Reading a nanobody's interface with a BlaI/MecI/CopY family regulator

The surface this nanobody covers is a patch of loops and neighbouring helices, mixing charged side chains, small hydrophobic ones and accessible backbone. It belongs to a BlaI/MecI/CopY family transcriptional regulator from Eubacteriales.

The target sequence is: MEDTRLGVVESRFADIIWQHEPLTSGELVKLCGEELEWKKSTTYTVLKKLCDKGIFQNQNGMVTSRISKQELHAAQSRKFVEDTFEGSLPAFIAAFATQKALSQGEIAEIRRMIDGFDEKRKR

The starting nanobody is: QVQLVESGGGLVQAGGSLRLSCAASRRTSSIFVMAWFRQAPGKEREFVAKILLKFGVTTYGDSVKGRFTISRDNAEYLVYLQMDSLKPEDTAVYYCAAGPTGPGAYDPEEYDYWGQGTQVTVSS

Computed backbone of the complex, before any changes:
């Protein structure tokens, strides 16, 4: 079972790990107390949850990621488009644009990204 | 112990296609990413593609982007490499590899398990 969903609070927690890994679970508890105002028990409960999802691992008290932030975002994006738009990226973009018009800056940036992916557009 | 078995190599003309397969002999938590590397005579082993088995996220080496596709069978630790638009430069021994994490997995040293390799030869 793929489990790519993170809540807002879980995402902040995950960022702490990605920014500081490798770190001990004790260091993680300290950081989460400072940045999230979490109790030790909350930190361990959420860490176990995200380890069970396969996002992080805790090996003898050393916490590291099994998937990068970018890799997780790619998985989340693919799953959303597959599940809701039958794998159609154009359909997703059209639906997004219905709620919020794309700015000229966004359009230009997307064009640059598409051009960078498309080797078939050789000069 | 885990064994990786490659198949599907062979001789093909430039512009042609081949599909490689790699099967892991058993499931283990230490197999989180599977990848293909290749080694041409006299060259170092080169990263080709990887896939994170749980999440399906794929990554490709620059020399094969747009031509090669890595995929998995969800129910089995079985990975495929579809190689299209093959060039003589793609001639190499292709190795399947498996390891425990996605980050940093471009380096052969990050992989715990390796197959024996399968020869791919692309004639001009």
């Amino acid at each position: 079972m793929e489990d790519t969903r993170l809540g807002v609070v879980e995402s902040r927690f995950a960022d702490i790990i990605w920014q500081h890994e490798p770190l001990t679970s004790g260091e993680l508890v300290k950081l989460c107390g400072e940045e999230l105002e979490w109790k030790k028990s909350t930190t361990y409960t959420v860490l176990k949850k995200l380890c069970d999802k396969g996002i992080f691992q805790n090996q003898n008290g050393m916490v590291t990621s099994r998937i990068s932030k970018q890799e997780l975002h790619a998985a989340q994006s693919r799953k959303f488009v597959e599940d809701t738009f039958e794998g159609s990226l154009p359909a997703f973009i059209a639906a997004f644009a219905t709620q919020k018009a794309l700015s000229q800056g966004e359009i230009a940036e997307i064009r640059r990204m598409i051009d960078g992916f498309d080797e078939k557009r050789k000069r | 112990q885990v064994q990786l078995v490659e198949s599907g190599g062979g001789l093909v003309q430039a512009g042609g296609s081949l599909r490689l397969s790699c099967a892991a002999s058993r499931r283990t938590s230490s197999i989180f990413v599977m990848a293909w590397f290749r080694q041409a005579p006299g060259k170092e082993r080169e990263f080709v593609a990887k896939i994170l088995l749980k999440f399906g996220v794929t990554t490709y080496g620059d020399s094969v982007k747009g031509r090669f596709t890595i995929s998995r069978d969800n129910a089995e630790y079985l990975v495929y490499l579809q190689m299209d638009s093959l060039k003589p430069e793609d001639t190499a021994v292709y190795y399947c590899a498996a390891g425990p994490t996605g980050p940093g997995a471009y380096d052969p040293e990050e992989y715990d398990y390796w197959g024996q390799g399968t020869q791919v030869t692309v004639s001009s």

Numbering runs sequentially along each chain, not by an antibody scheme. Every structure and outcome here is a computed prediction, and no affinity has been measured.

At the outset, the binder's CDR1 and CDR3 meet the target loop around R66, while CDR2 lies across target I67, E71 and A75. Mutations are always in the binder, and each mutant is built from and compared with the current lead, initially the starting design.

In CDR2, F55 packs against target D3, T4, G54, I67 and A75; in CDR3, the backbone of P100 hydrogen-bonds to target R66. Is predicted binding better after F55->I + P100->L, or not? Not. It's far worse, with no reliable pose. Losing the broad ring or loosening the proline's loop could each be responsible.

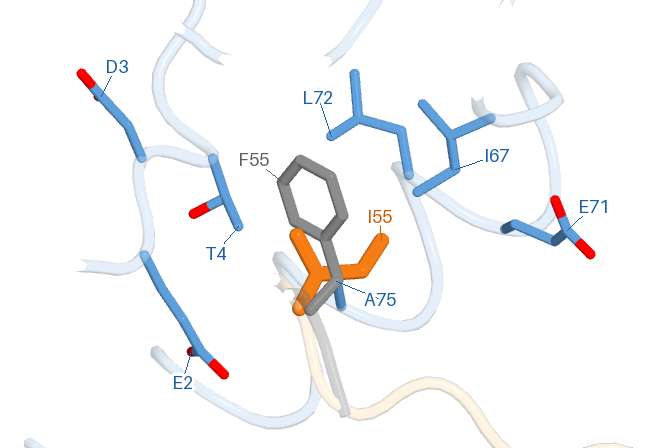
F55->I is laid onto the earlier pose near target T4, I67 and A75, with the old side chain gray, the new one orange and target residues blue. In every panel, a dashed line is a polar contact in that particular model; the description keeps to bonds found in a majority of the models.

In CDR2, K54 hydrogen-bonds to the backbone of target K53, and V57 rests on target E71 and A75. Suppose we claim that K54->A + V57->Y and the current lead are predicted to bind about equally. True or false? False; the mutant fares far worse and finds no convincing placement. Alanine cannot make lysine's bond, and tyrosine may crowd the helix.

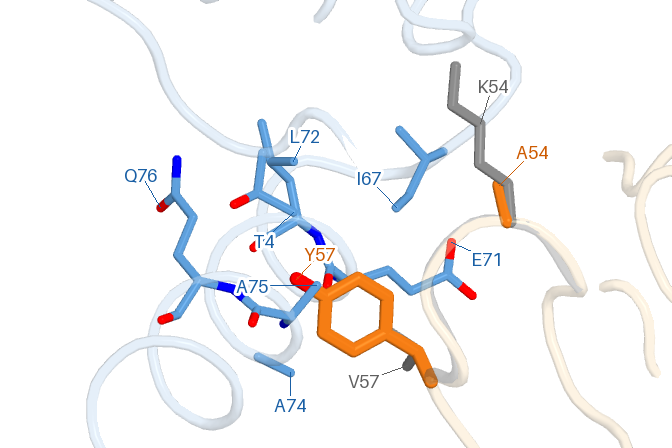
K54->A + V57->Y is overlaid on the earlier pose near target E71, A74 and A75.

Again take V57, against the target helix, now with CDR3's T101, which only grazes target Q57, S65 and R66. Is this binder improved by V57->Y + T101->Y? It appears not; predicted binding worsens sharply, and the pose is uncertain. Two poor mutants now share Y57, which casts suspicion on its bulk without isolating it.

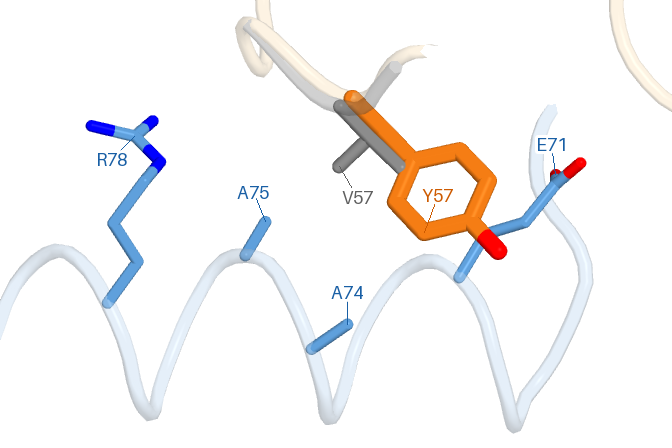
V57->Y is shown beside target E71, A74, A75 and R78.

F32 in CDR1 leans on target R66, and P103 in CDR3 on target R66, I67 and S68. Is the F32->V + P103->R mutant predicted to be a stronger binder? No, a much weaker one, without a dependable pose. Valine may cover too little of the target's arginine, and a new positive charge beside it may be unwelcome.

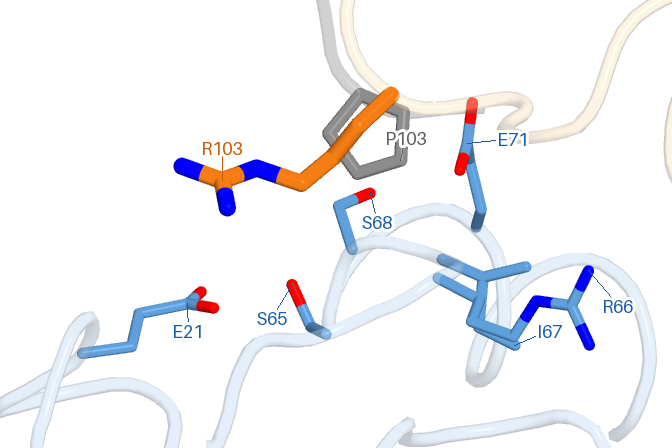
P103->R is shown with target S65, R66, I67 and S68.

Besides F32 on target R66, consider CDR2's G56, whose backbone hydrogen-bonds to target R78. Would F32->Y + G56->K leave the binder binding any differently in the model? Yes, more strongly, and this becomes the current lead. Y32 keeps the R66 packing and both packs on target G54 and hydrogen-bonds to its backbone, while the binder's F55 leaves G54. K56 only brushes R78. The added hydroxyl is the likelier benefit, though the mutations arrive together.

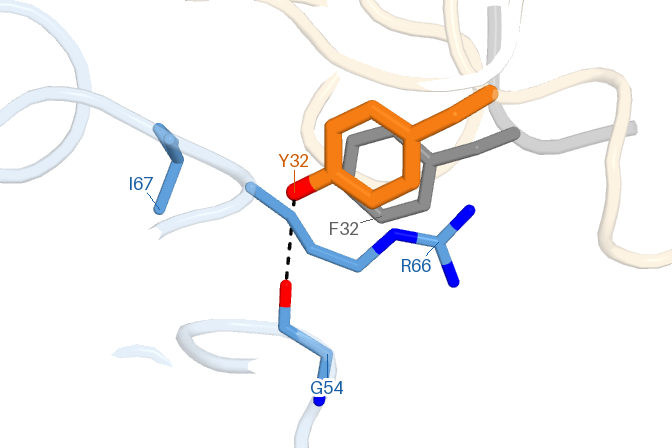
F32->Y is shown with target G54, R66 and I67.

Return to K54, which began bonded to the backbone of target K53, and P103, on target R66 through S68. Is predicted binding better after K54->H + P103->F, or not? Not. It's much worse, and no pose is trustworthy. Histidine lacks lysine's reach, and phenylalanine may be too large to sit against this loop.

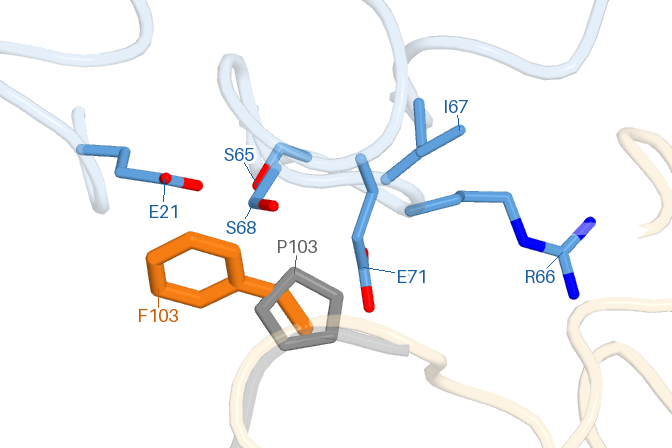
P103->F is laid onto the earlier pose near target R66, I67 and S68.

Y32 now bridges target G54 and R66, while V57 covers target E71 and A75. True or false: Y32->R + V57->T should bind about as well as the current lead? False; it is predicted to bind far worse, with no settled pose. Arginine may repel R66, and threonine makes a hydrophobic contact more polar.

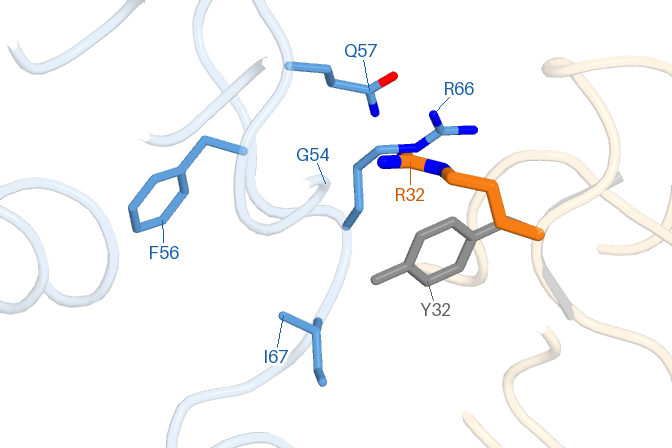
Y32->R is overlaid on the earlier pose near target G54 and R66.

P103 lies along target R66, I67 and S68, whereas P108, also in CDR3, has no lasting target contact. Is this binder improved by P103->V + P108->E? It appears so; predicted binding improves, and both mutations are carried forward. V103 packs on target S65, R66 and I67, and the binder's F55 regains target G54. E108 still makes no steady contact. A compact residue without proline's ring may settle better here, although an indirect effect of E108 remains possible.

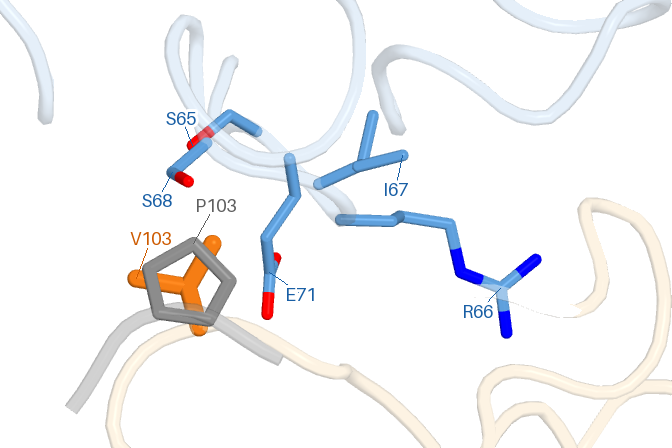
P103->V is shown with target S65, R66, I67 and S68.

Y32 holds target G54 and R66; F55 packs on target T4, G54, I67 and A75, its backbone bonding to target R78. Is Y32->H + F55->Y expected to be a stronger binder? No, a far weaker one, which the model cannot place with confidence. Histidine may fall short of G54, and a hydroxyl at binder position 55 may be buried without a partner.

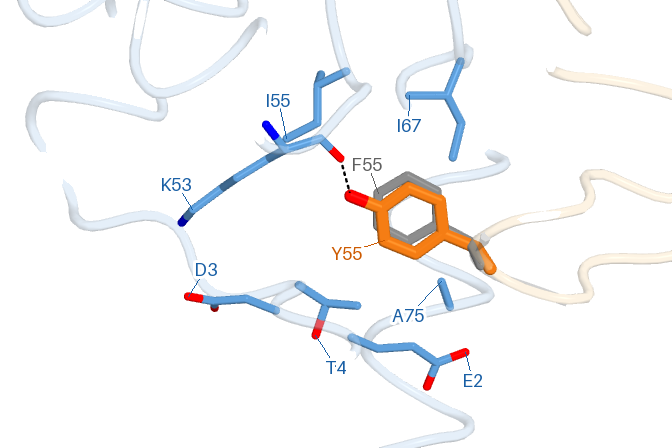
F55->Y is shown among target D3, T4, I67 and A75.

Stay with those rings, Y32 on target R66 and F55 on target I67 and A75. Would Y32->R + F55->K change predicted binding? Yes, it is far weaker, and no clear pose emerges. Both aromatic surfaces give way to positive charges, plausibly a poor match for an arginine and a largely hydrophobic patch.

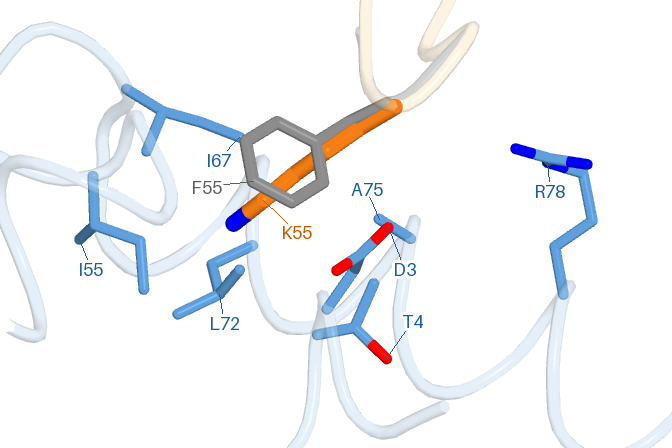
F55->K is laid onto the earlier pose near target T4, I67 and A75.

In CDR1, the backbone of S29 hydrogen-bonds to target R66, which Y32 also covers. Is predicted binding better after S29->D + Y32->S, or not? Not. It's far worse. D29 keeps the backbone bond, but S32 scarcely reaches R66 and loses target G54. The binder's K54 gains bonds to the backbone of target D52 and K53, and V103 gains target S68, apparently without compensating. The missing tyrosine is the likelier cause.

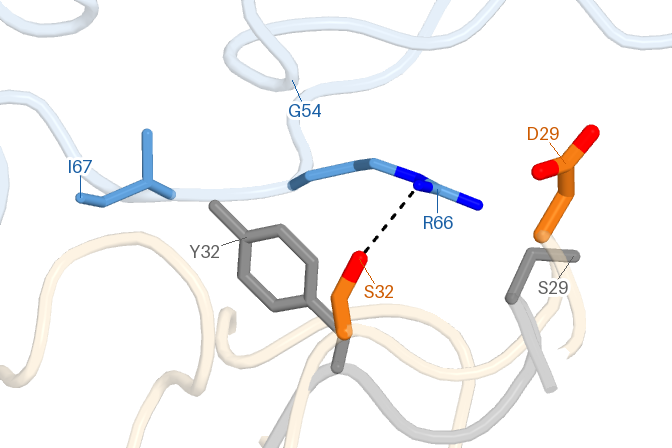
S29->D + Y32->S is shown with target G54, R66 and I67.

In CDR3, T101 hydrogen-bonds to the backbone of target S65 and R66, and G102 pairs backbone to backbone with R66. Say that T101->R + G102->L and the current lead are predicted to bind about equally. True or false? False; the mutant is much worse and lacks a credible pose. Backbone pairing requires a close approach, which larger side chains may prevent.

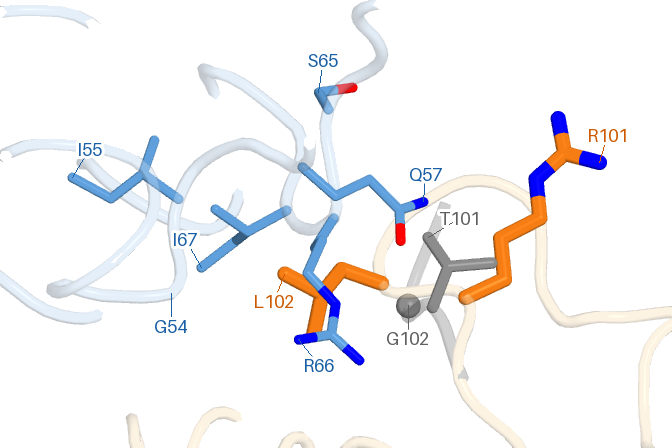
T101->R + G102->L is overlaid on the earlier pose near target Q57, S65 and R66.

K50 in CDR2 forms a salt bridge with target E71, and Y32 spans target G54 and R66. Is this binder improved by Y32->L + K50->L? It appears not; predicted binding falls steeply. L32 packs on R66 but misses G54, and L50 makes no stable contact. CDR2 also shifts: L52 loses target I67, and V57 trades target E71 for A74. Leucine can replace neither polar interaction, which probably explains the decline.

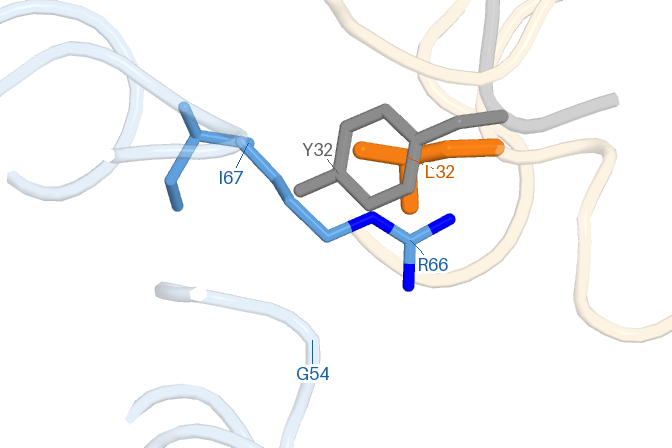
Y32->L is shown with target G54, R66 and I67.

Y32 and T101 both bond to target backbone, the former at G54 and the latter at S65 and R66. Is Y32->E + T101->W predicted to be a stronger binder? No, it's far weaker, with no reliable placement. Glutamate might attract R66, but it gives up the ring, and tryptophan may obstruct CDR3's approach.

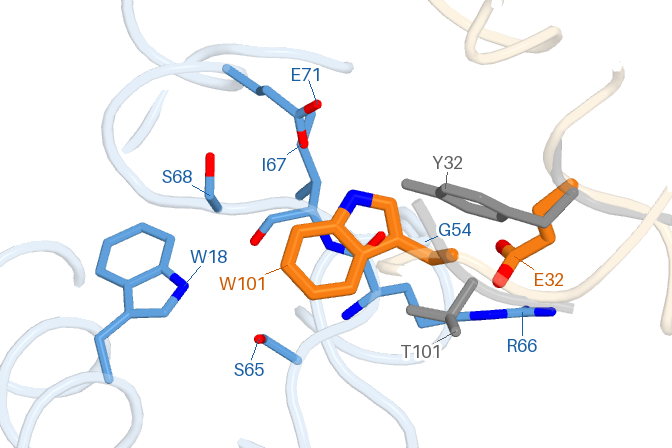
Y32->E + T101->W is laid onto the earlier pose near target G54, S65 and R66.

K50 pairs with target E71, and F55 sits among target T4, G54, I67 and A75. Would K50->D + F55->W alter binding in the model? Yes, it becomes much weaker, and the pose is unresolved. Aspartate sets a negative charge opposite E71, and tryptophan may overfill the phenylalanine's space.

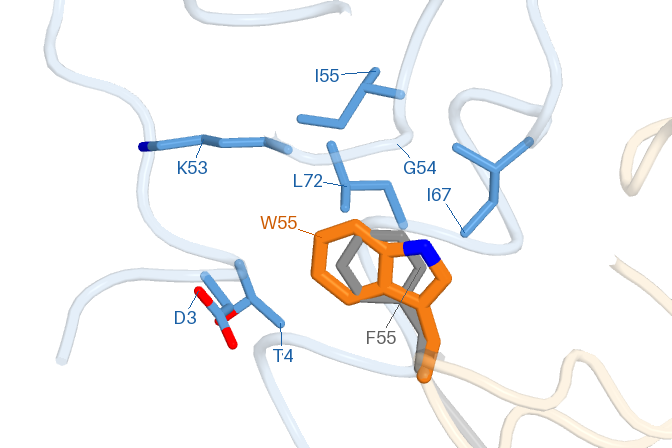
F55->W is overlaid on the earlier pose near target T4, G54 and I67.

S29 bonds through its backbone to target R66, and V103 packs on target S65 through I67. Is predicted binding better after S29->D + V103->T, or not? Better, yes, and this becomes the current lead. D29 retains the backbone bond. T103 hydrogen-bonds to target S65 and to the backbone of R66, I67 and S68, and packs on S68. The binder's K54 gains a salt bridge with target D3, F55 trades target G54 for D3, and T101 loses its bond to target S65. Threonine plausibly helps by adding a hydroxyl to valine's shape, though D29 may contribute.

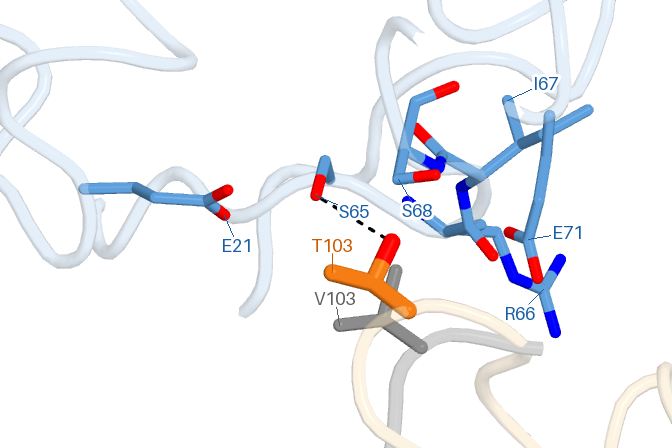
V103->T is shown with target S65, R66, I67 and S68.

K50 still pairs with target E71, and T103 bonds along target S65 through S68. True or false: K50->R + T103->V should bind about as well as the current lead? False; it is predicted to bind worse. R50 preserves the salt bridge, but V103 returns to packing alone. The binder's F55 loses target D3 while gaining G54 and L72, and T101 exchanges its target Q57 bond and R66 packing for an S65 backbone bond. This supports a role for threonine's hydroxyl, although R50 could share the blame.

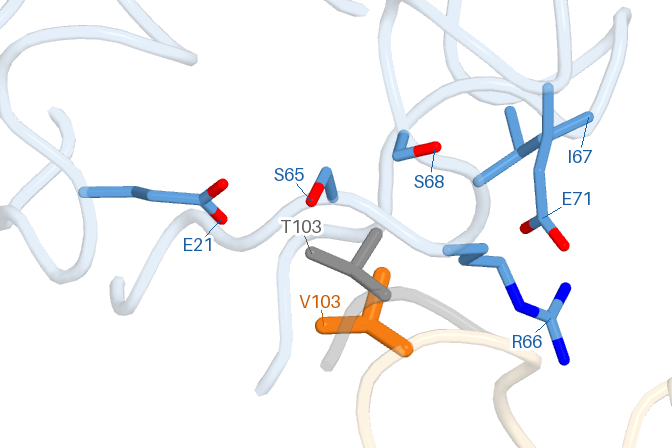
T103->V is shown beside target S65, R66, I67 and S68.

The best design overall therefore carries S29->D + F32->Y + G56->K + P103->T + P108->E. It is predicted to bind far better than the starting nanobody, with moderate confidence in the interface.

Its sequence is: QVQLVESGGGLVQAGGSLRLSCAASRRTDSIYVMAWFRQAPGKEREFVAKILLKFKVTTYGDSVKGRFTISRDNAEYLVYLQMDSLKPEDTAVYYCAAGPTGTGAYDEEEYDYWGQGTQVTVSS

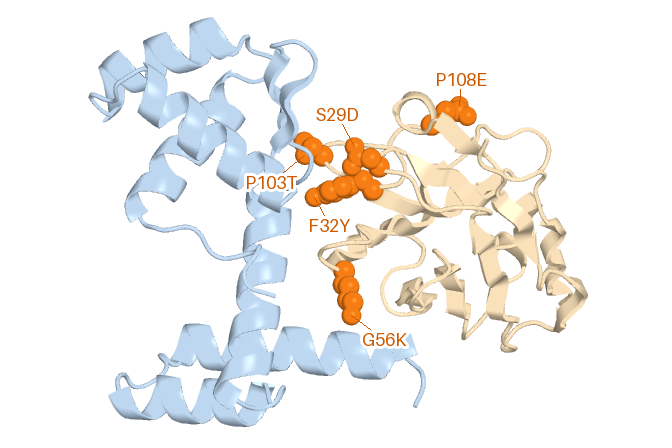
The final complex has the target in pale blue, the binder in pale orange and the side chains changed from the start as orange spheres.

So what does this target want? The predictions favor a close, hydrogen-bonded fit along its S65 to S68 stretch, supplied by the binder's compact T101, G102 and T103, with backbone bonds to target R66 from binder positions 29 and 100. They favor tyrosine at binder position 32, with a ring for target R66 and a hydroxyl for target G54. In CDR2, they favor L52, F55 and V57 over the target's I67, E71 and A75 surface, with K50 opposite target E71 and K54 near target D3.

They disfavor mutants that put bulk at binder positions 57 or 101 to 103, replace Y32 or F55, or remove the positive charge at 50. Because every mutation came paired with another, each single-position preference remains an inference.